User: The target is nucleoid-associated protein SAMN04488027_10875 from Psychroflexus.

Target sequence: MFGDMMGMMNKIKETQAKVEETKKRLETVTLLEKSNDELLTVKITANREIKSIEIDDELLQDKEQLEDYLILTINKAIKKAGEVNEAEISAVAKDGLPDIPGLTS

Starting antibody Fv, with heavy (HC) and light (LC) chains each numbered sequentially: VH: DVQLKQSGPGLVQPSQSLSITCTVSGFSLTDYSVHWVRQSPGKGLEWLGVIRIRGKTHYNAAFISRLTISKDNSKSQVFFKMNSLQANDTGIYYCGRLDNDVGLDYWGQGTSVTVSS VL: DIQMTQTTSSLSASLGDRVTISCRASQDIVVHRNWYQQKPDGTVKLLIYYLNKLQSGVPSRFSGSGSGTDYSLTISNLEQEDIATYFCQQDYEYPWTFGGGTKLEIK

Predicted starting complex, target first:
Amino acid sequence: MFGDMMGMMNKIKETQAKVEETKKRLETVTLLEKSNDELLTVKITANREIKSIEIDDELLQDKEQLEDYLILTINKAIKKAGEVNEAEISAVAKDGLPDIPGLTS
Amino acid sequence: DVQLKQSGPGLVQPSQSLSITCTVSGFSLTDYSVHWVRQSPGKGLEWLGVIRIRGKTHYNAAFISRLTISKDNSKSQVFFKMNSLQANDTGIYYCGRLDNDVGLDYWGQGTSVTVSS
Amino acid sequence: DIQMTQTTSSLSASLGDRVTISCRASQDIVVHRNWYQQKPDGTVKLLIYYLNKLQSGVPSRFSGSGSGTDYSLTISNLEQEDIATYFCQQDYEYPWTFGGGTKLEIK
């Protein structure tokens, strides 16, 4: 009983450390998301911080078009960054937790 | 059904030009960009360039001085032209459709190009 | 430019085997990693995109995984139709680059 509890507590501590390392990495690694025509590129961290927006001069001709491109591409970037963040954290957390029948999947 | 159909194989003499037509069906060139990739014995798969939905191009720097990609949306055709071919340009040349959310999801059948030395 | 390295150029396995093909990127490109299959007749298909997403029509025995700079393609329960050369590819930045390929053969 106590030996099993100590082993589990050590594994939880190791998992928390791995999760923290992963969170720090996710603050610095970036994704690029583009409009379909590549006139707009958004660079975003896996922690949803936008690092840069590159706008082709063609989009500068129509303010309303630019605004629509920004909404679509930025929202896509935020969604993708969130999916990456959740997947990376979940993978590390799942690897460190005891396998409990019926809990996973 | 999405299809990219390339012009037939070519024998090219050194210093001459290569021209390939990629005719697409099942989608519009106003909705998808088209990329070009070649495969050679010495270098494997090598990305050459892209023509974007609105007609802008981006070329691999190694080929920019001799590569031109253009298209005719109304004919559903993309045109690839590369000048000054040498023996190491021998290989198979592919066009491919980019779905920006996915990747190069459909490829042409390839055009075998031999540059006789 | 981002280099994609497949150190294994050829791999031989038996039907029903689980096969893993490795690829290393010269920098962490997160999810901008794809896998392509080239059949002996030259036909090329996209298998895996965005690190681990399965392209429509690709059997579920194919999967992608990895983190940091290392990632892999796994084929579970190998079938005769899986004879092909497999290429990893990055689409993070131009020029897009491919690994050297891994030719898979059935014993």

Advisor: All structures and binding outcomes here are predicted by computation rather than measured.

User: What happens with H to R at position 35 of HC, plus V to Y at position 31 of LC?

Advisor: The pair is predicted to be harmful. Originally, HC H35 grazes target E38, and LC V31 rests against target L31 and V84. The mutant cannot be placed reliably, so its contacts offer no explanation.

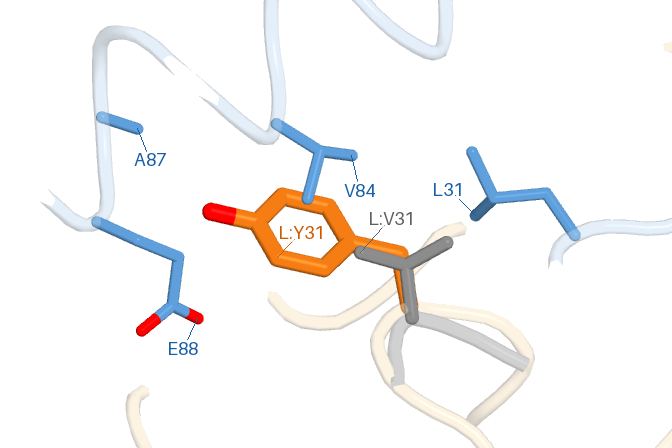
V to Y at LC position 31 near target L31 and V84, with the old side chain gray, the new one orange and target residues blue. Throughout, dashed lines are the polar contacts of just the one model drawn; the text follows the consensus of the predictions, so the two can differ.

User: And D to S at position 101 of HC, with Y to F at position 50 of LC?

Advisor: This is predicted to be very harmful. HC D101 forms a salt bridge with target K76, while LC Y50 hydrogen-bonds to target E33 and lies against K80. The mutant's position is uncertain, but losing the charge, the hydroxyl or both could be responsible.

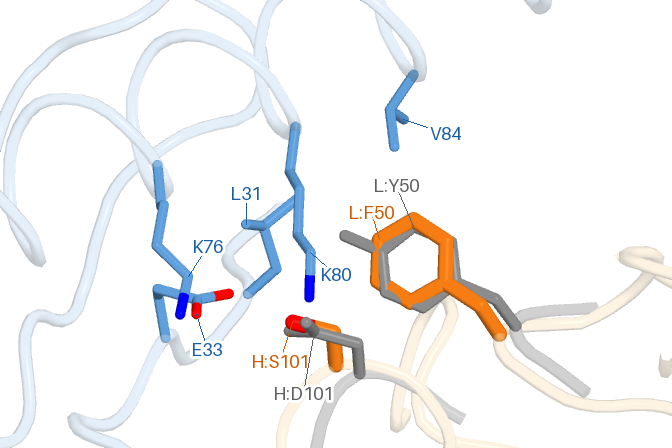
D to S at HC position 101 and Y to F at LC position 50, near target E33, K76 and K80.

User: How about R to L at position 52 of HC?

Advisor: That is predicted to be very helpful, and the mutant becomes the current lead. Leucine gives up arginine's salt bridge to target E38 but still packs against it. Nearby, HC R54 gains packing on target D37, and HC N100 moves its hydrogen bond from the target's S35 backbone to N36. Leucine may let the neighboring loops settle better, although LC Y50 loses its bond to target E33 and HC D101 comes close to that like-charged residue.

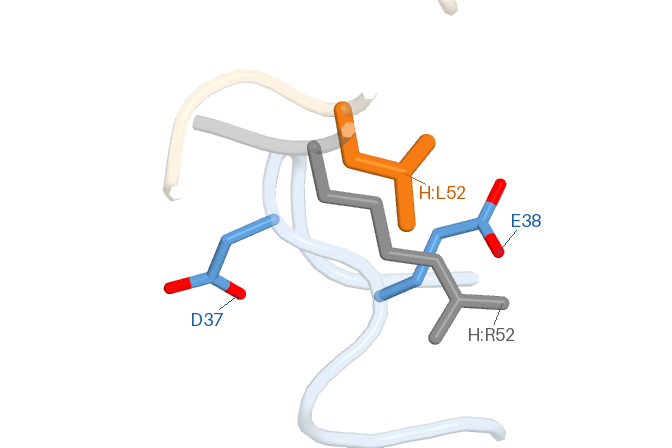
R to L at HC position 52, beside target D37 and E38.

User: What about two LC replacements, V to Y at position 31 and Y to F at position 92?

Advisor: Together they are predicted to be strongly harmful. LC Y31 keeps contact with target V84 but not L31. Without a hydroxyl, LC F92 loses the hydrogen bond to target T30 and only brushes L32. LC K53 gains a salt bridge to target E83, but LC Y50 and L51 lose contact there. Either replacement could be at fault.

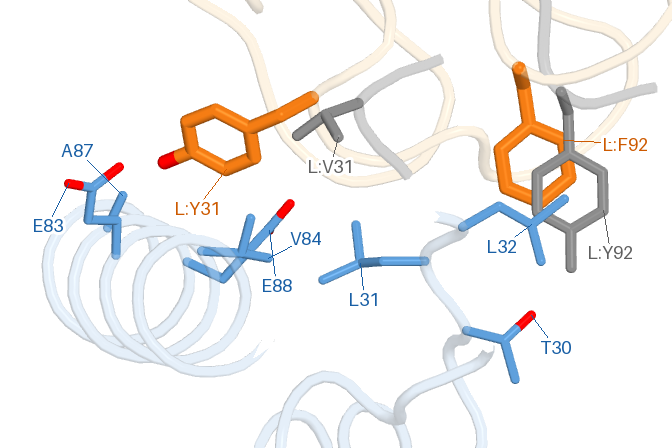
V to Y at LC position 31 and Y to F at LC position 92, near target T30, L31, L32 and V84.

User: What does D to I at position 99 of HC do?

Advisor: It is predicted to do considerable harm. The aspartate has no stable target contact, and isoleucine just skims target N36. Farther away, LC D28 loses packing on target V29, and LC Y50 its hydrogen bond to target E83. The aspartate may support the shape of its loop, CDR-H3.

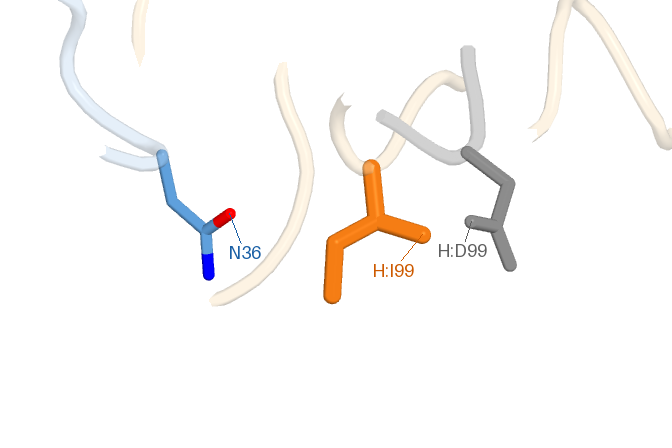
D to I at HC position 99, near target N36.

User: Suppose we combine L to D at position 52 of HC with L to I at position 51 of LC?

Advisor: The combination is predicted to be very harmful. In the current lead, HC L52 meets target E38, and LC L51 lies on the target helix at E83, V84 and A87. No dependable arrangement emerges for the mutant. Aspartate might repel E38, but the replacements' effects cannot be separated.

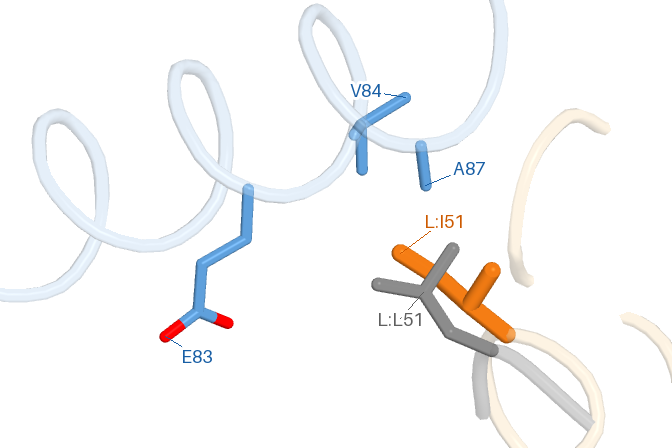
L to I at LC position 51, near target E83, V84 and A87.

User: And N to D at position 100 of HC?

Advisor: Though similar in size, aspartate is predicted to be highly harmful. It still touches target N36 but loses the hydrogen bond, while HC H58 gains one to target E38. Replacing the amide removes a donor and adds negative charge by an acidic target loop, which plausibly explains the result.

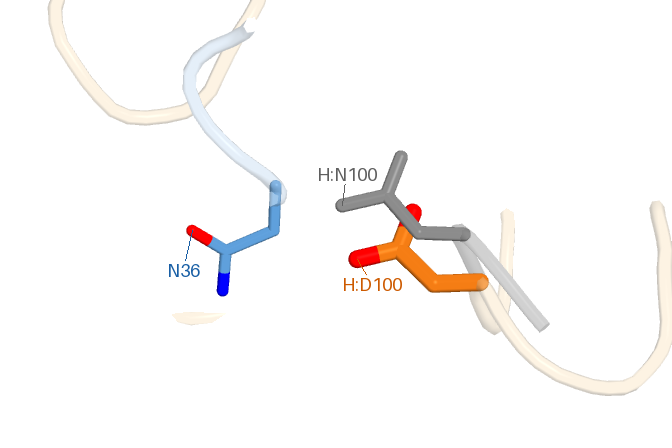
N to D at HC position 100, beside target N36.

User: How does H to Y at position 32 of LC fare?

Advisor: It is predicted to be harmful. Tyrosine keeps the hydrogen bond to the target's L32 backbone but packs on L31 instead of L32. LC V31 loses contact with target L31, and LC D28 its packing on target V29. The larger ring may unsettle its own loop, outweighing a new hydrogen bond from HC H58 to target E38.

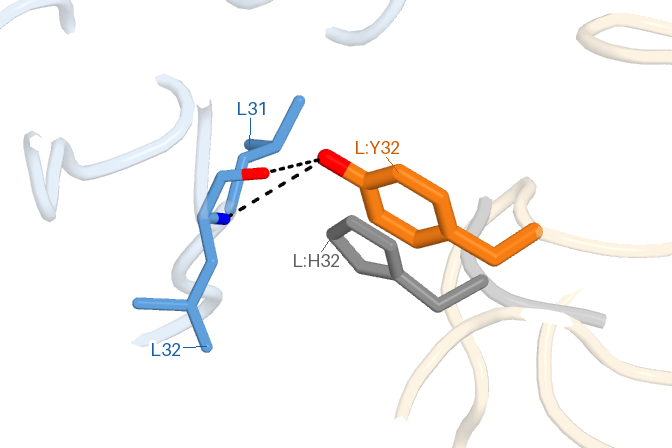
H to Y at LC position 32, beside target L31 and L32.

User: What about H to K at position 58 of HC, with V to I at position 31 of LC?

Advisor: This pair is predicted to be helpful, and both replacements join HC L52 in the current lead. Where histidine hardly reaches target E38, lysine forms a salt bridge. LC I31 stays on target L31 but loses V84. The added charge pairing is a plausible cause, though neither replacement is tested alone.

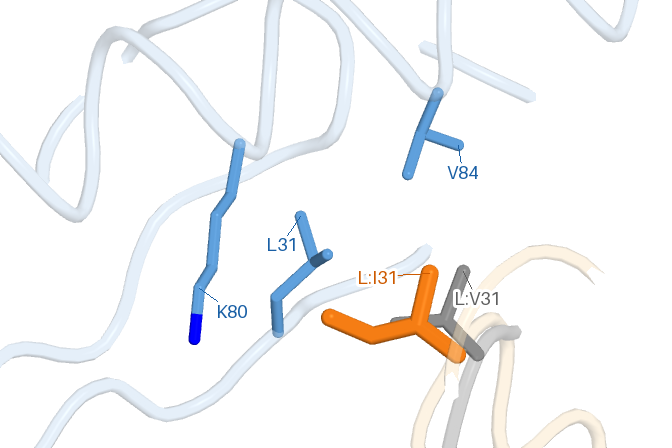
V to I at LC position 31, near target L31, K80 and V84.

User: And I to Y at position 53 of HC, with V to M at position 30 of LC?

Advisor: These are predicted to be very harmful together. HC Y53 preserves packing on target N36 and D37. LC M30 keeps target V29 and V84 and adds T30, while LC I31 gains target V84. The contacts do not explain the decline.

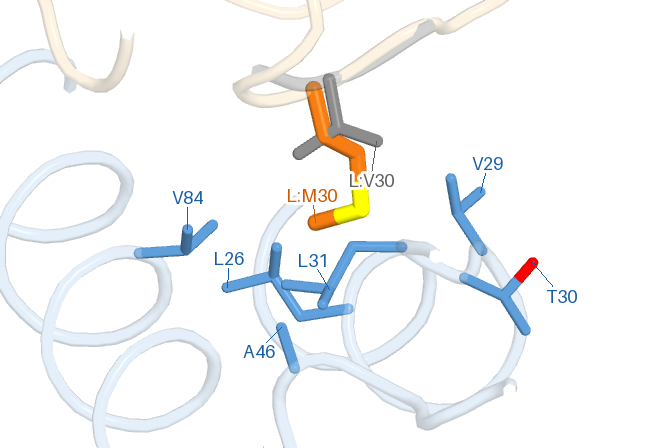
V to M at LC position 30, near target V29, T30 and V84.

User: What comes of L to Y at position 51 of LC?

Advisor: Tyrosine is predicted to be harmless, with no clear gain, so leucine stays. Packing moves along the target helix from E83 and V84 to A87 and E88, with a hydrogen bond to E88, while LC I31 picks up target V84. The exchange seems to balance out.

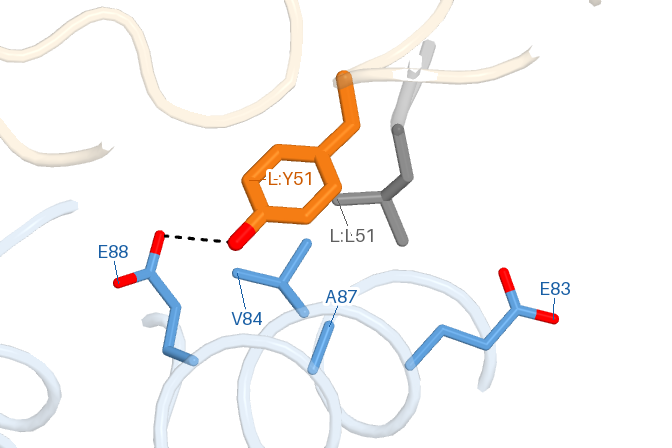
L to Y at LC position 51, along target E83, V84, A87 and E88.

User: How about H to W at position 32 of LC?

Advisor: The replacement is predicted to be harmful. Tryptophan keeps histidine's contact with target L31 but loses both the packing and the backbone hydrogen bond at L32. As with tyrosine, LC D28 stops packing on target V29. Both results suggest that this strand suits a smaller ring.

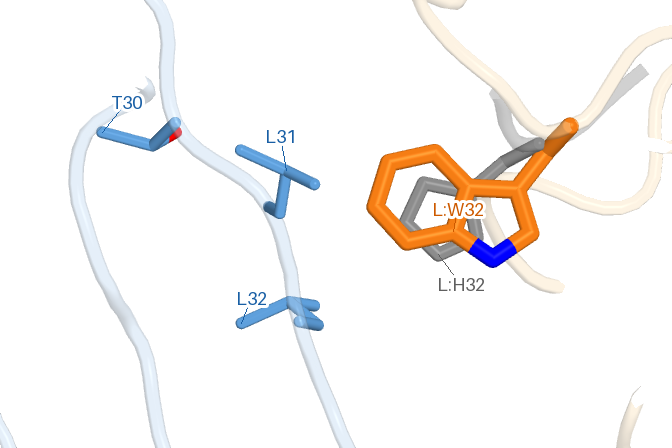
H to W at LC position 32, near target T30, L31 and L32.

User: What about L to V at position 52 of HC?

Advisor: Valine is predicted to be very harmful. It still touches target E38, but HC D101 loses a salt bridge to target K80, and LC L51 leaves target E83 and V84. New contacts elsewhere, including a hydrogen bond from HC N100 to the target's K34 backbone, suggest a shifted fit. Leucine's shape seems to matter beyond its being nonpolar.

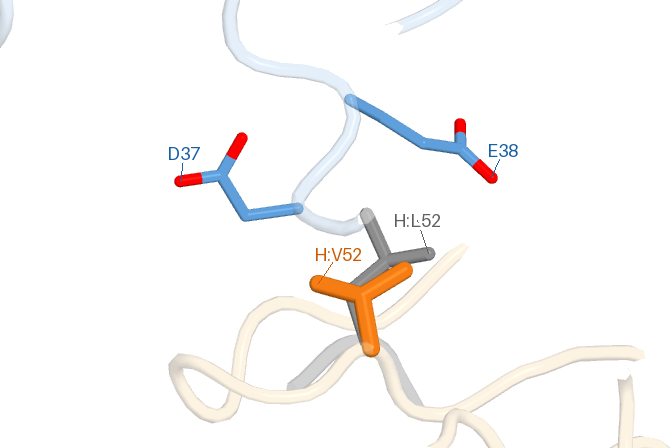
L to V at HC position 52, beside target D37 and E38.

User: And V to I at position 30 of LC?

Advisor: This one is predicted to be harmless, and the current lead stands. Both side chains nestle against target V29 and V84, so the extra carbon apparently fits without adding much.

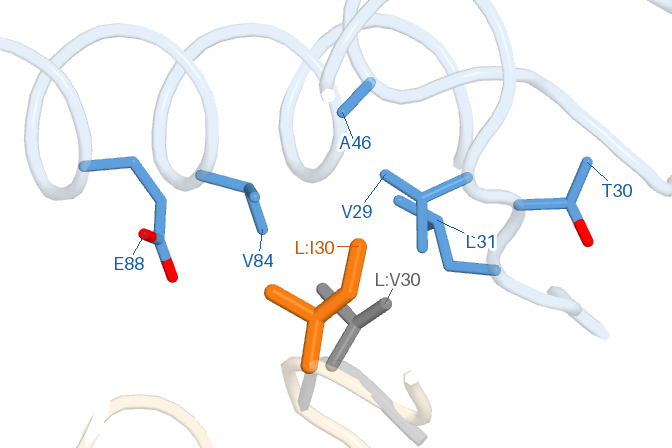
V to I at LC position 30, near target V29 and V84.

User: What does I to L at position 53 of HC do?

Advisor: It too is predicted to be harmless, and isoleucine stays. Leucine makes the same contacts with target N36 and D37, though HC R54 loses its packing on D37. Either branching pattern seems acceptable.

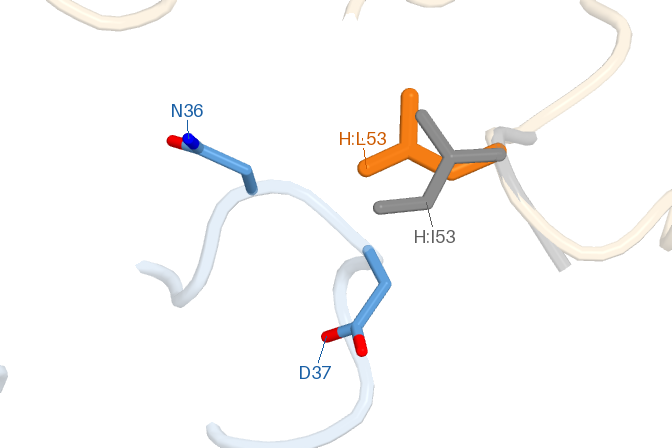
I to L at HC position 53, beside target N36 and D37.

User: Which design is best overall, and what does this target want?

Advisor: The best carries HC L52, HC K58 and LC I31. It is predicted to bind far better than the start, with moderate confidence in the interface.

Its sequence: VH: DVQLKQSGPGLVQPSQSLSITCTVSGFSLTDYSVHWVRQSPGKGLEWLGVILIRGKTKYNAAFISRLTISKDNSKSQVFFKMNSLQANDTGIYYCGRLDNDVGLDYWGQGTSVTVSS VL: DIQMTQTTSSLSASLGDRVTISCRASQDIVIHRNWYQQKPDGTVKLLIYYLNKLQSGVPSRFSGSGSGTDYSLTISNLEQEDIATYFCQQDYEYPWTFGGGTKLEIK

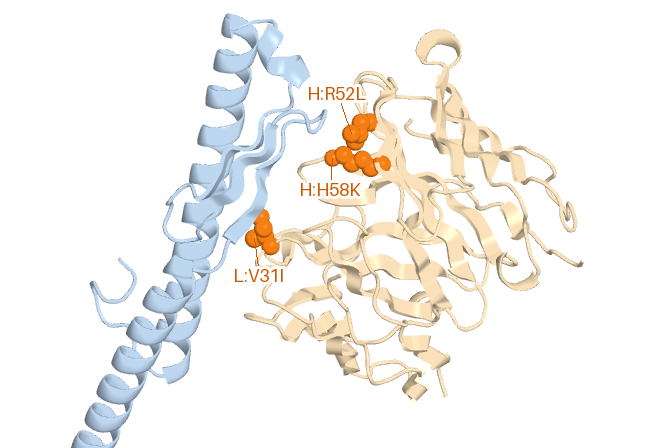
The final complex, with the target pale blue, the binder pale orange and side chains that differ from the start as orange spheres.

The predictions favor leucine at HC 52, with positive charges nearby: HC R54 faces target D37 and E58, HC K56 faces D56, and HC K58 faces E38. Target N36 suits an amide at HC 100 and isoleucine or leucine at HC 53. The binder's acids meet basic patches, HC D101 at target K76 and K80 and LC D28 at target R25.

Against target V29, L31 and V84, the favored design places valine or isoleucine at LC 30 and 31, with histidine at LC 32 bonding to the strand's backbone. LC Y50, Y92 and Y94 hydrogen-bond to target E83, T30 and E38, respectively, while LC 51 accepts leucine or tyrosine.

The predictions argue against arginine or valine at HC 52, isoleucine in place of HC D99, aspartate at HC 100 and larger rings at LC 32. Tyrosine at LC 31 and phenylalanine at LC 50 or 92 also warrant caution, though they appear only in paired replacements.